Scientist: The target is a sporulation protein from Peribacillus: MLLRRYLSQLGIGKAVIDLKLPKVKYGLGERITGEFSIIGGICEQKIKRLECDLVQLDKVNNVQRIFDTTTILTTKFIEEEQEILIPFSFQLPISAALSSEHISYRFNTRLFFDKGVISEDQDIIQIVDQISQEN

The starting binder is a nanobody, numbered sequentially along its chain: QVQLQESGGGLVQAGGSLRLSCAASGSTLSGYNVGWYRQAPGKQRELVAHSSSSGNTDYADSVKGRFTISRDNAKNTVYLQMNSLKPEDTAVYYCNALGVNELFELVDYWGQGTQVTVSS

This is the structural model for those sequences.
């Protein structure tokens, strides 16, 4: 028990987070819904907050830009191997460059625990022209 | 629970200005995205201005440069300043708050709407 707690505070056997999205392609200004799945690690951990950034990578200039962030503050504990499901919602920008071979987008999810441990997840999406979509 | 009340709509001549307000009660807006949508008769509701929980703003091309969204955290209110109004801006304007609360519940609340009519 004490060894597991010590290892978890070093980031070993920590809880993991996964953002589950219903699709990969979205239009400008679309509202995205989905959920976070958090699965507990080798011991109980206290969650402080969850941050999810929409990050643009401009591959030509090698520049990353955070377009927006959503944050959930909490004081919940996650127990060993416990699953917690948290709703995700995000408002995509109305005005931004579409995804291309030069511009990519991803959600970068960070789950913060007390004591400074962080679990991360990344999910690539494509922002496409809504006018070109039939479905 | 968040409750939203729009105000500030009315009749205005083309070229005029209006300022819409979206006052929130029940919780602070600072943790949520707030959007102004509009819907003209027979048309789909469209997002015209957005203020993210992180402070970013964004606008539809049809209103960019004319509309400005802003927040007043002390009053728990979000505003839409609408300048250089055109007849095609005529619509019911809705405020929306979107996010997830401390109980891990999706917040997707709408106000009742306020009518904006721009006469030529």
């Amino acid at each position: 028990m004490l060894l597991r707690r010590y290892l978890s505070q070093l980031g070993i056997g920590k809880a993991v987070i996964d953002l589950k999205l219903p699709k990969v392609k979205y239009g400008l200004g679309e509202r995205i819904t989905g959920e976070f799945s958090i699965i507990g690690g080798i011991c109980e951990q206290k969650i402080k907050r969850l941050e999810c950034d929409l990050v643009q990578l401009d591959k030509v200039n090698n520049v990353q830009r955070i377009f927006d962030t959503t944050t959930i503050l909490t004081t919940k504990f996650i127990e060993e191997e416990q699953e917690i499901l948290i709703p995700f919602s995000f408002q995509l920008p109305i005005s931004a460059a579409l995804s291309s071979e030069h511009i990519s987008y991803r959600f970068n999810t960070r789950l913060f625990f007390d004591k400074g441990v962080i679990s991360e997840d990344q999910d690539i999406i494509q922002i496409v022209d809504q006018i070109s979509q039939e479905n | 629970q968040v409750q939203l009340q729009e105000s500030g709509g009315g009749l205005v001549q083309a070229g005029g200005s209006l300022r819409l307000s979206c006052a929130a009660s029940g919780s602070t807006l600072s943790g949520y995205n707030v959007g102004w949508y509009r819907q003209a008769p027979g048309k789909q509701r469209e997002l015209v201005a957005h203020s993210s929980s992180s402070g970013n703003t964004d606008y539809a091309d049809s209103v960019k440069g004319r509309f400005t969204i802003s927040r007043d955290n002390a009053k728990n209110t979000v505003y839409l300043q609408m300048n250089s109004l055109k007849p095609e801006d005529t619509a019911v304007y809705y405020c929306n708050a979107l996010g997830v609360n401390e109980l891990f519940e999706l917040v997707d609340y709408w106000g009742q709407g306020t009518q904006v009519t721009v006469s030529s």

How does it sit?

Colleague: Against the target's strands and neighbouring loops. CDR2 hydrogen-bonds to target residues 67–69 and 94–95, while the framework reaches target Gln91. In CDR3, Val100 and Phe104 cover a hydrophobic patch around target Ile72, and Asp108 pairs with target Arg31. All structures here, and all verdicts on binding, are computed rather than measured.

Scientist: Is predicted binding gained or reduced with G99D/E102D?

Colleague: Greatly reduced. In CDR3, Gly99 and Glu102 only graze target Ser89 and Leu73, and the variant has no reliable pose. Aspartate may not fit where glycine did, but the substitutions aren't separated.

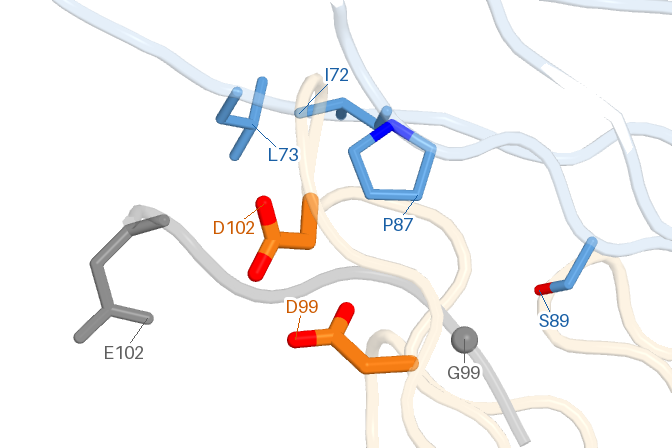
G99D/E102D overlaid on the earlier pose near target Leu73 and Ser89, with old side chains gray, new ones orange and target residues blue. Only one of the repeated predictions is pictured each time, with dashes for its possible hydrogen bonds; some don't hold up in repeat predictions, and the text doesn't count them.

Scientist: Does D58E/Y59N/L106H strengthen modelled binding?

Colleague: No, it gets far weaker, with no dependable placement. CDR2's Asp58 bonds to the backbone of target Ile94 and Ser95, and longer glutamate might overshoot. Tyr59 and CDR3's Leu106 have only marginal contacts to lose.

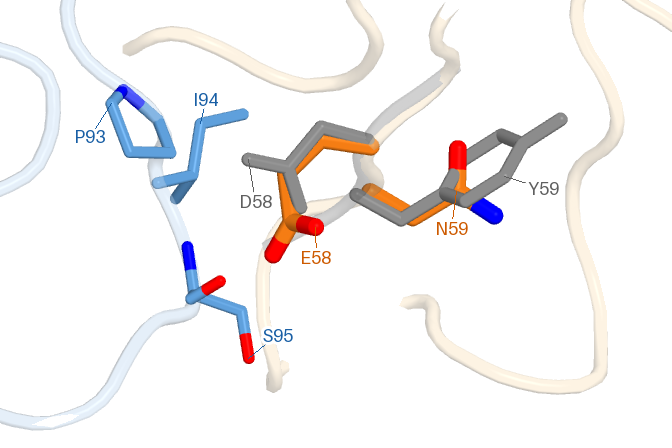
D58E/Y59N overlaid on the earlier pose beside target Pro93, Ile94 and Ser95.

Scientist: Is predicted binding lower or higher after D58Q/D108Q?

Colleague: Much lower, and the pose is uncertain. Neutral glutamines replace the aspartates holding the target's Ile94 loop and Arg31. Either loss could matter.

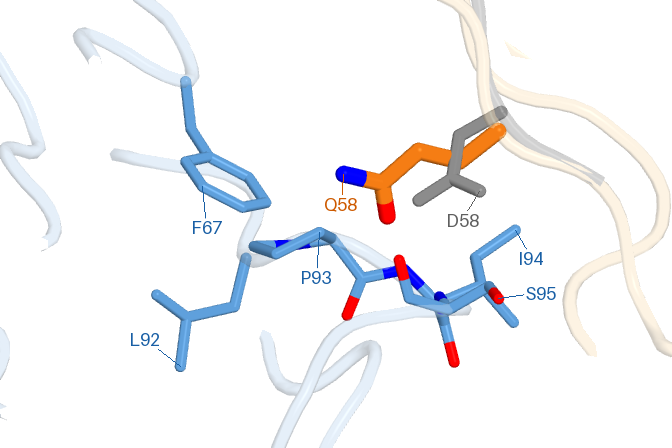
D58Q overlaid on the earlier pose near target Pro93, Ile94 and Ser95.

Scientist: With L98I/F104W, is binding expected to be gained or reduced?

Colleague: Reduced. In CDR3, Ile98 keeps target Arg31 but leaves Ser89, and Trp104 loses phenylalanine's contact with target Ile72. The larger ring may sit less well. Hydrogen bonds to target Arg31 appear, while others to Gln91, Thr69 and Ser95 go.

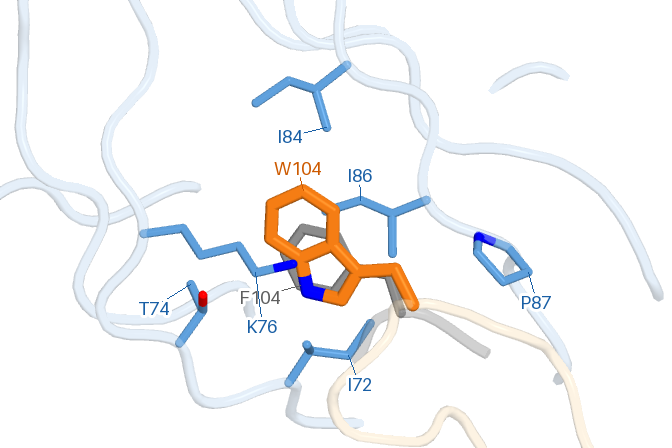
F104W among target Ile72, Thr74, Lys76, Ile84 and Ile86.

Scientist: Does S54D/E102M/F104W strengthen predicted binding?

Colleague: No, it is far weaker, and no convincing pose emerges. CDR2's Ser54 bonds to target Asp68, so an aspartate there plausibly brings repulsion. The CDR3 substitutions could contribute too.

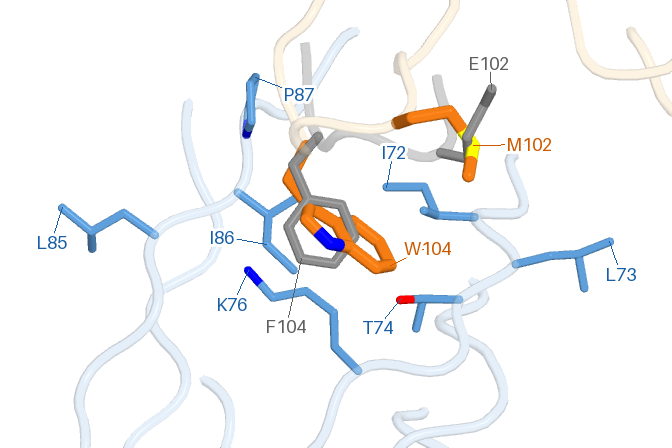
E102M/F104W overlaid on the earlier pose near target Ile72, Leu73 and Ile86.

Scientist: Is computed binding lower or higher after L98M/N101T?

Colleague: Higher, making this the incumbent. Met98 stays on target Arg31 and trades Ser89 for Gln91. Thr101, like asparagine, just brushes target Ile72. Binder Tyr37 and Asn96 bond to Arg31, but they also did in the weaker L98I/F104W, so the contacts don't fully explain the gain.

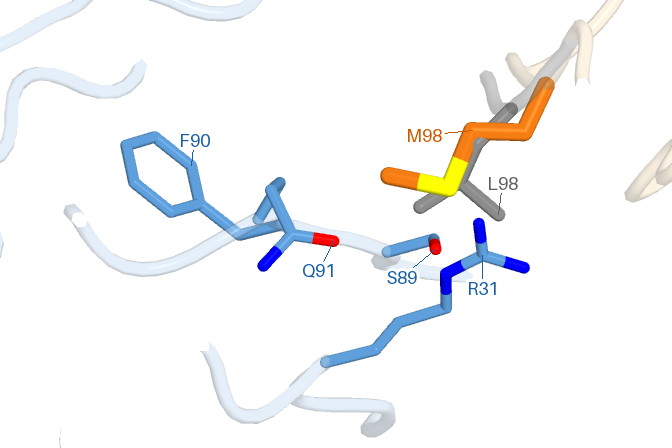
L98M beside target Arg31, Ser89 and Gln91.

Scientist: Is predicted binding gained or reduced with L29I/V100Y/E102D?

Colleague: Gained, and all are carried forward. Tyr100 keeps valine's contacts with target Ile72 and Pro87, adds Thr70 and Ile86, and bonds to the backbone of Pro87 and Ser89. A large ring seems to fill this surface better. Asp102 adds a backbone hydrogen bond with target Thr74, while CDR1's residue 29 stays off the interface.

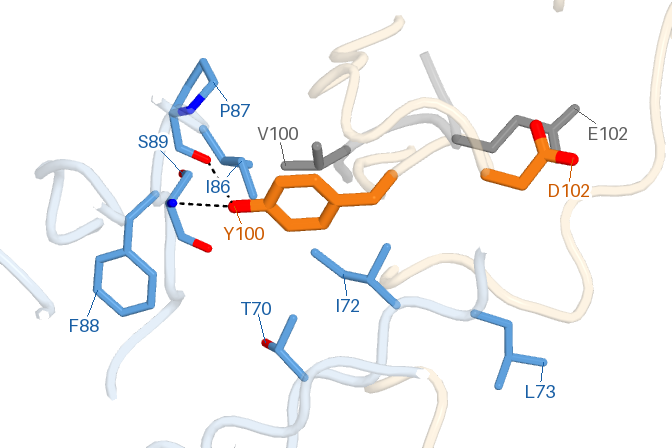
V100Y/E102D near target Thr70, Ile72, Ile86, Pro87 and Ser89.

Scientist: Does N56G/F104V/L106V strengthen binding in the predictions?

Colleague: No, it weakens. Gly56 in CDR2 gives up asparagine's bonds to target Phe67 and Asp68. Val104 keeps target Ile72 and Ile86 but no longer reaches Ile47, Thr74 or Lys76. Val106 retains leucine's partners, so the other substitutions look more responsible.

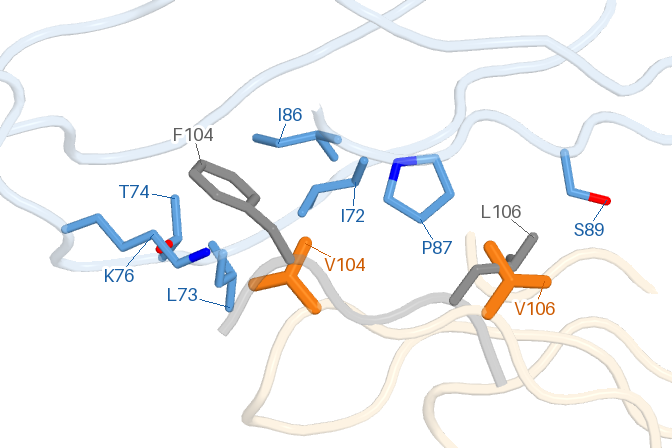
F104V/L106V near target Ile72, Ile86, Pro87 and Ser89.

Scientist: Is modelled binding lower or higher after I29L/M98I?

Colleague: Neither; essentially the same, so the incumbent stays. Residue 29 remains out of contact. Ile98 keeps target Arg31 and drops Ser89, suggesting that this contact is dispensable.

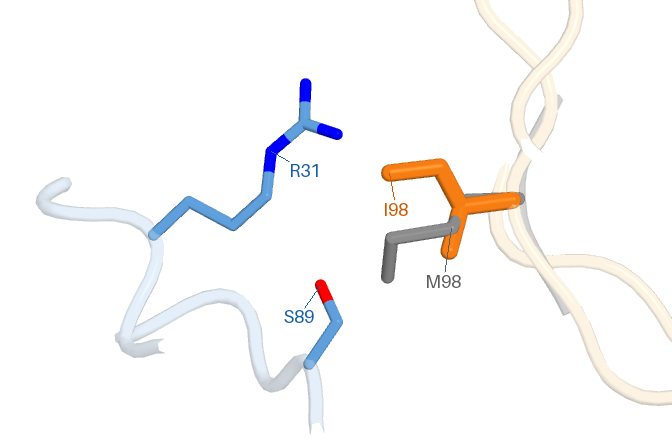
M98I beside target Arg31 and Ser89.

Scientist: Is predicted binding gained or reduced with S54L/D58A/D102H?

Colleague: Sharply reduced. Leu54 swaps the bond to target Asp68 for packing on Thr69, and Ala58 loses its hold on the backbone of target Ile94 and Ser95. His102 preserves the backbone bond with target Thr74, so the missing CDR2 bonds are the likelier cause.

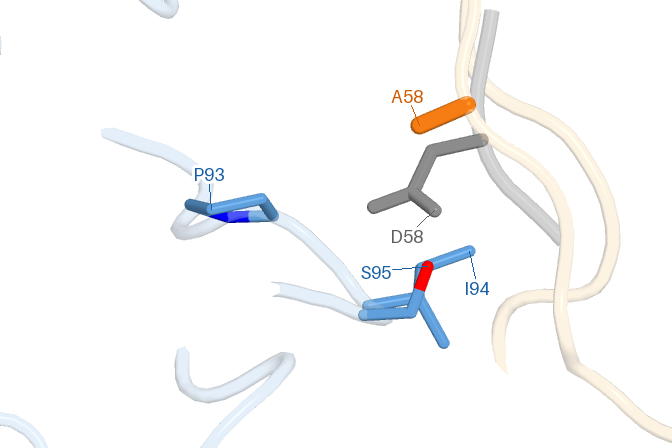
D58A beside target Pro93, Ile94 and Ser95.

Scientist: Does S52I/F104L/L106R strengthen computed binding?

Colleague: No, it falls a long way, leaving no trustworthy pose. Ile52 in CDR2 cannot supply serine's bond to target Asp68, Leu104 lacks the ring, and Arg106 puts charge where leucine lay against target Pro87 and Ser89. Any of these could hurt.

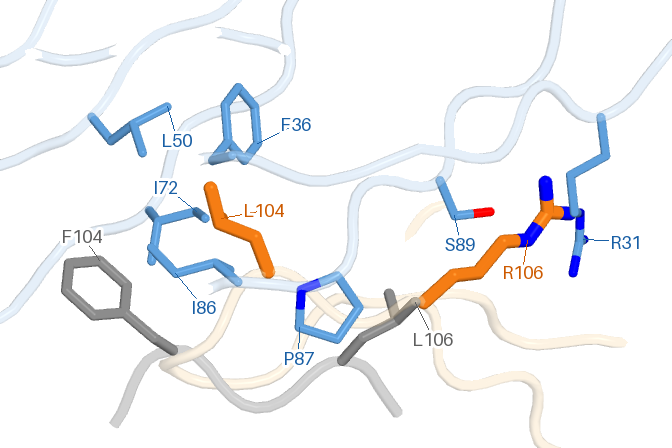
F104L/L106R overlaid on the earlier pose near target Ile72, Ile86 and Pro87.

Scientist: Is predicted binding lower or higher after S53V/D58N/D108Y?

Colleague: Far lower. Val53 in CDR2 loses a faint touch on target Thr69, and Asn58 keeps aspartate's backbone bonds. Tyr108 packs against target Arg31 and bonds to Ser89, but the salt bridge is gone, and binder Asn96 and Met98 also leave Arg31. That disruption may be the main cost.

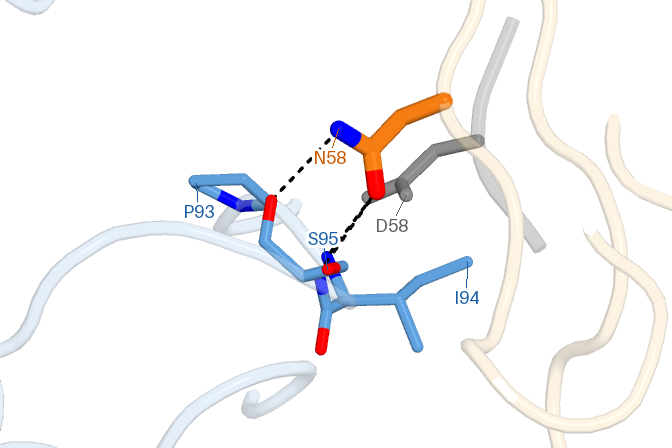
D58N beside target Pro93, Ile94 and Ser95.

Scientist: Is modelled binding gained or reduced with S53N/M98I/Y100W?

Colleague: Gained, giving a new incumbent. Asn53 reaches further than serine, packing on target Thr71 and bonding to its backbone. Binder Asn33 and Ser54 add bonds to target Thr70 and Thr69. Trp100 covers target Ile72, Phe88 and Ser89 and keeps the Pro87 backbone bond. Ile98, still on target Arg31, seemed neutral earlier, so positions 53 and 100 probably account for the gain.

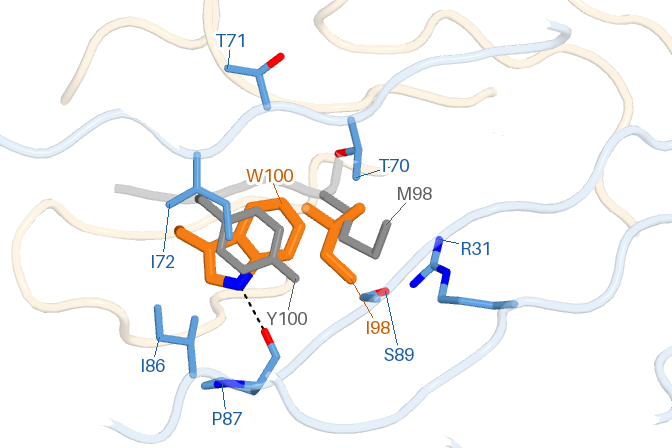
M98I/Y100W near target Arg31, Ile72, Pro87 and Ser89.

Scientist: Does N53S/V107P strengthen predicted binding?

Colleague: No, it is much weaker. Ser53 lets go of target Thr71, and the nearby bonds to Thr69 and Thr70 vanish. CDR3's residue 107 has no lasting contact either way, though proline could distort the loop.

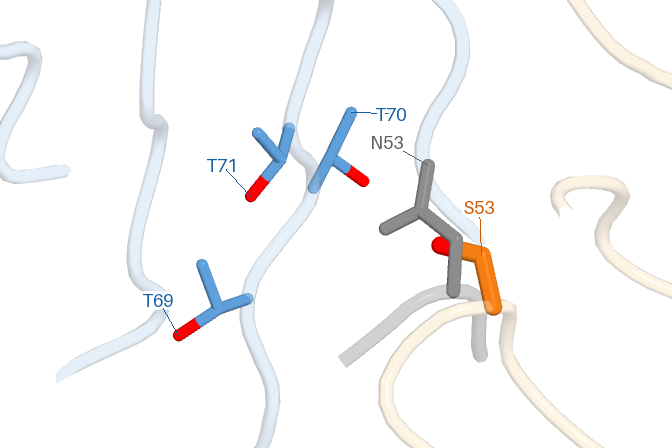
N53S beside target Thr69, Thr70 and Thr71.

Scientist: Is expected binding lower or higher after I29L/V107P?

Colleague: Much lower. Neither position holds the target, yet binder Asn53, Trp100 and Phe104 lose packing on target Thr71, Ser89 and Ile72 respectively. I29L seemed harmless alongside M98I, and proline features in this step and the previous one, so I suspect it strains CDR3.

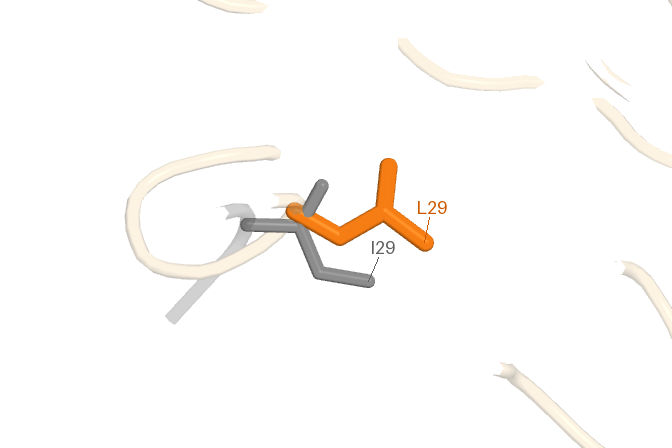
I29L, with no target residue close enough to be drawn.

Scientist: Which design is best overall?

Colleague: The one carrying L29I/S53N/L98I/V100W/N101T/E102D. Its modelled interface is confident, and its predicted binding is far better than the starting design's: QVQLQESGGGLVQAGGSLRLSCAASGSTISGYNVGWYRQAPGKQRELVAHSSNSGNTDYADSVKGRFTISRDNAKNTVYLQMNSLKPEDTAVYYCNAIGWTDLFELVDYWGQGTQVTVSS

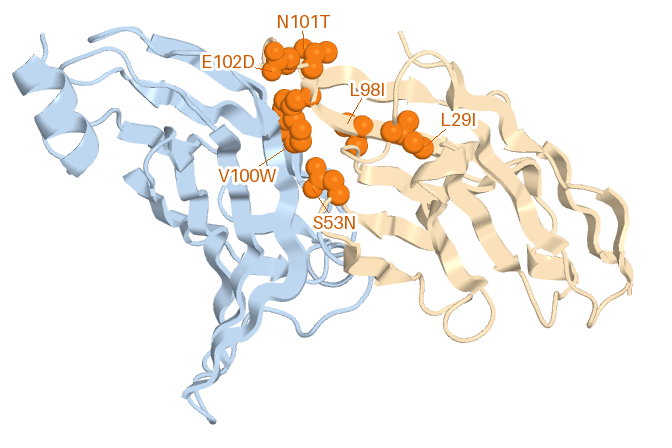
The whole final complex, with the target pale blue, the binder pale orange and side chains that differ from the start as orange spheres.

Scientist: What does this target want from a binder?

Colleague: The predictions favor aromatic coverage around target Ile72, with tryptophan or tyrosine at binder position 100 and phenylalanine at 104. They favor small polar CDR2 residues: Ser52, Asn53, Ser54 and Asn56 along target residues 67–71, and Asp58 at the Ile94 loop. Target Arg31 appears to want the charge of binder Asp108, supported by Tyr37, Asn96 and a hydrophobic residue at 98.

They disfavor acidic or hydrophobic side chains facing target Asp68, and, in the binder, replacing Asp58, Phe104 or Asp108, aspartate at 99, histidine or arginine at 106, and proline at 107. Every step combines substitutions, so each preference remains an inference.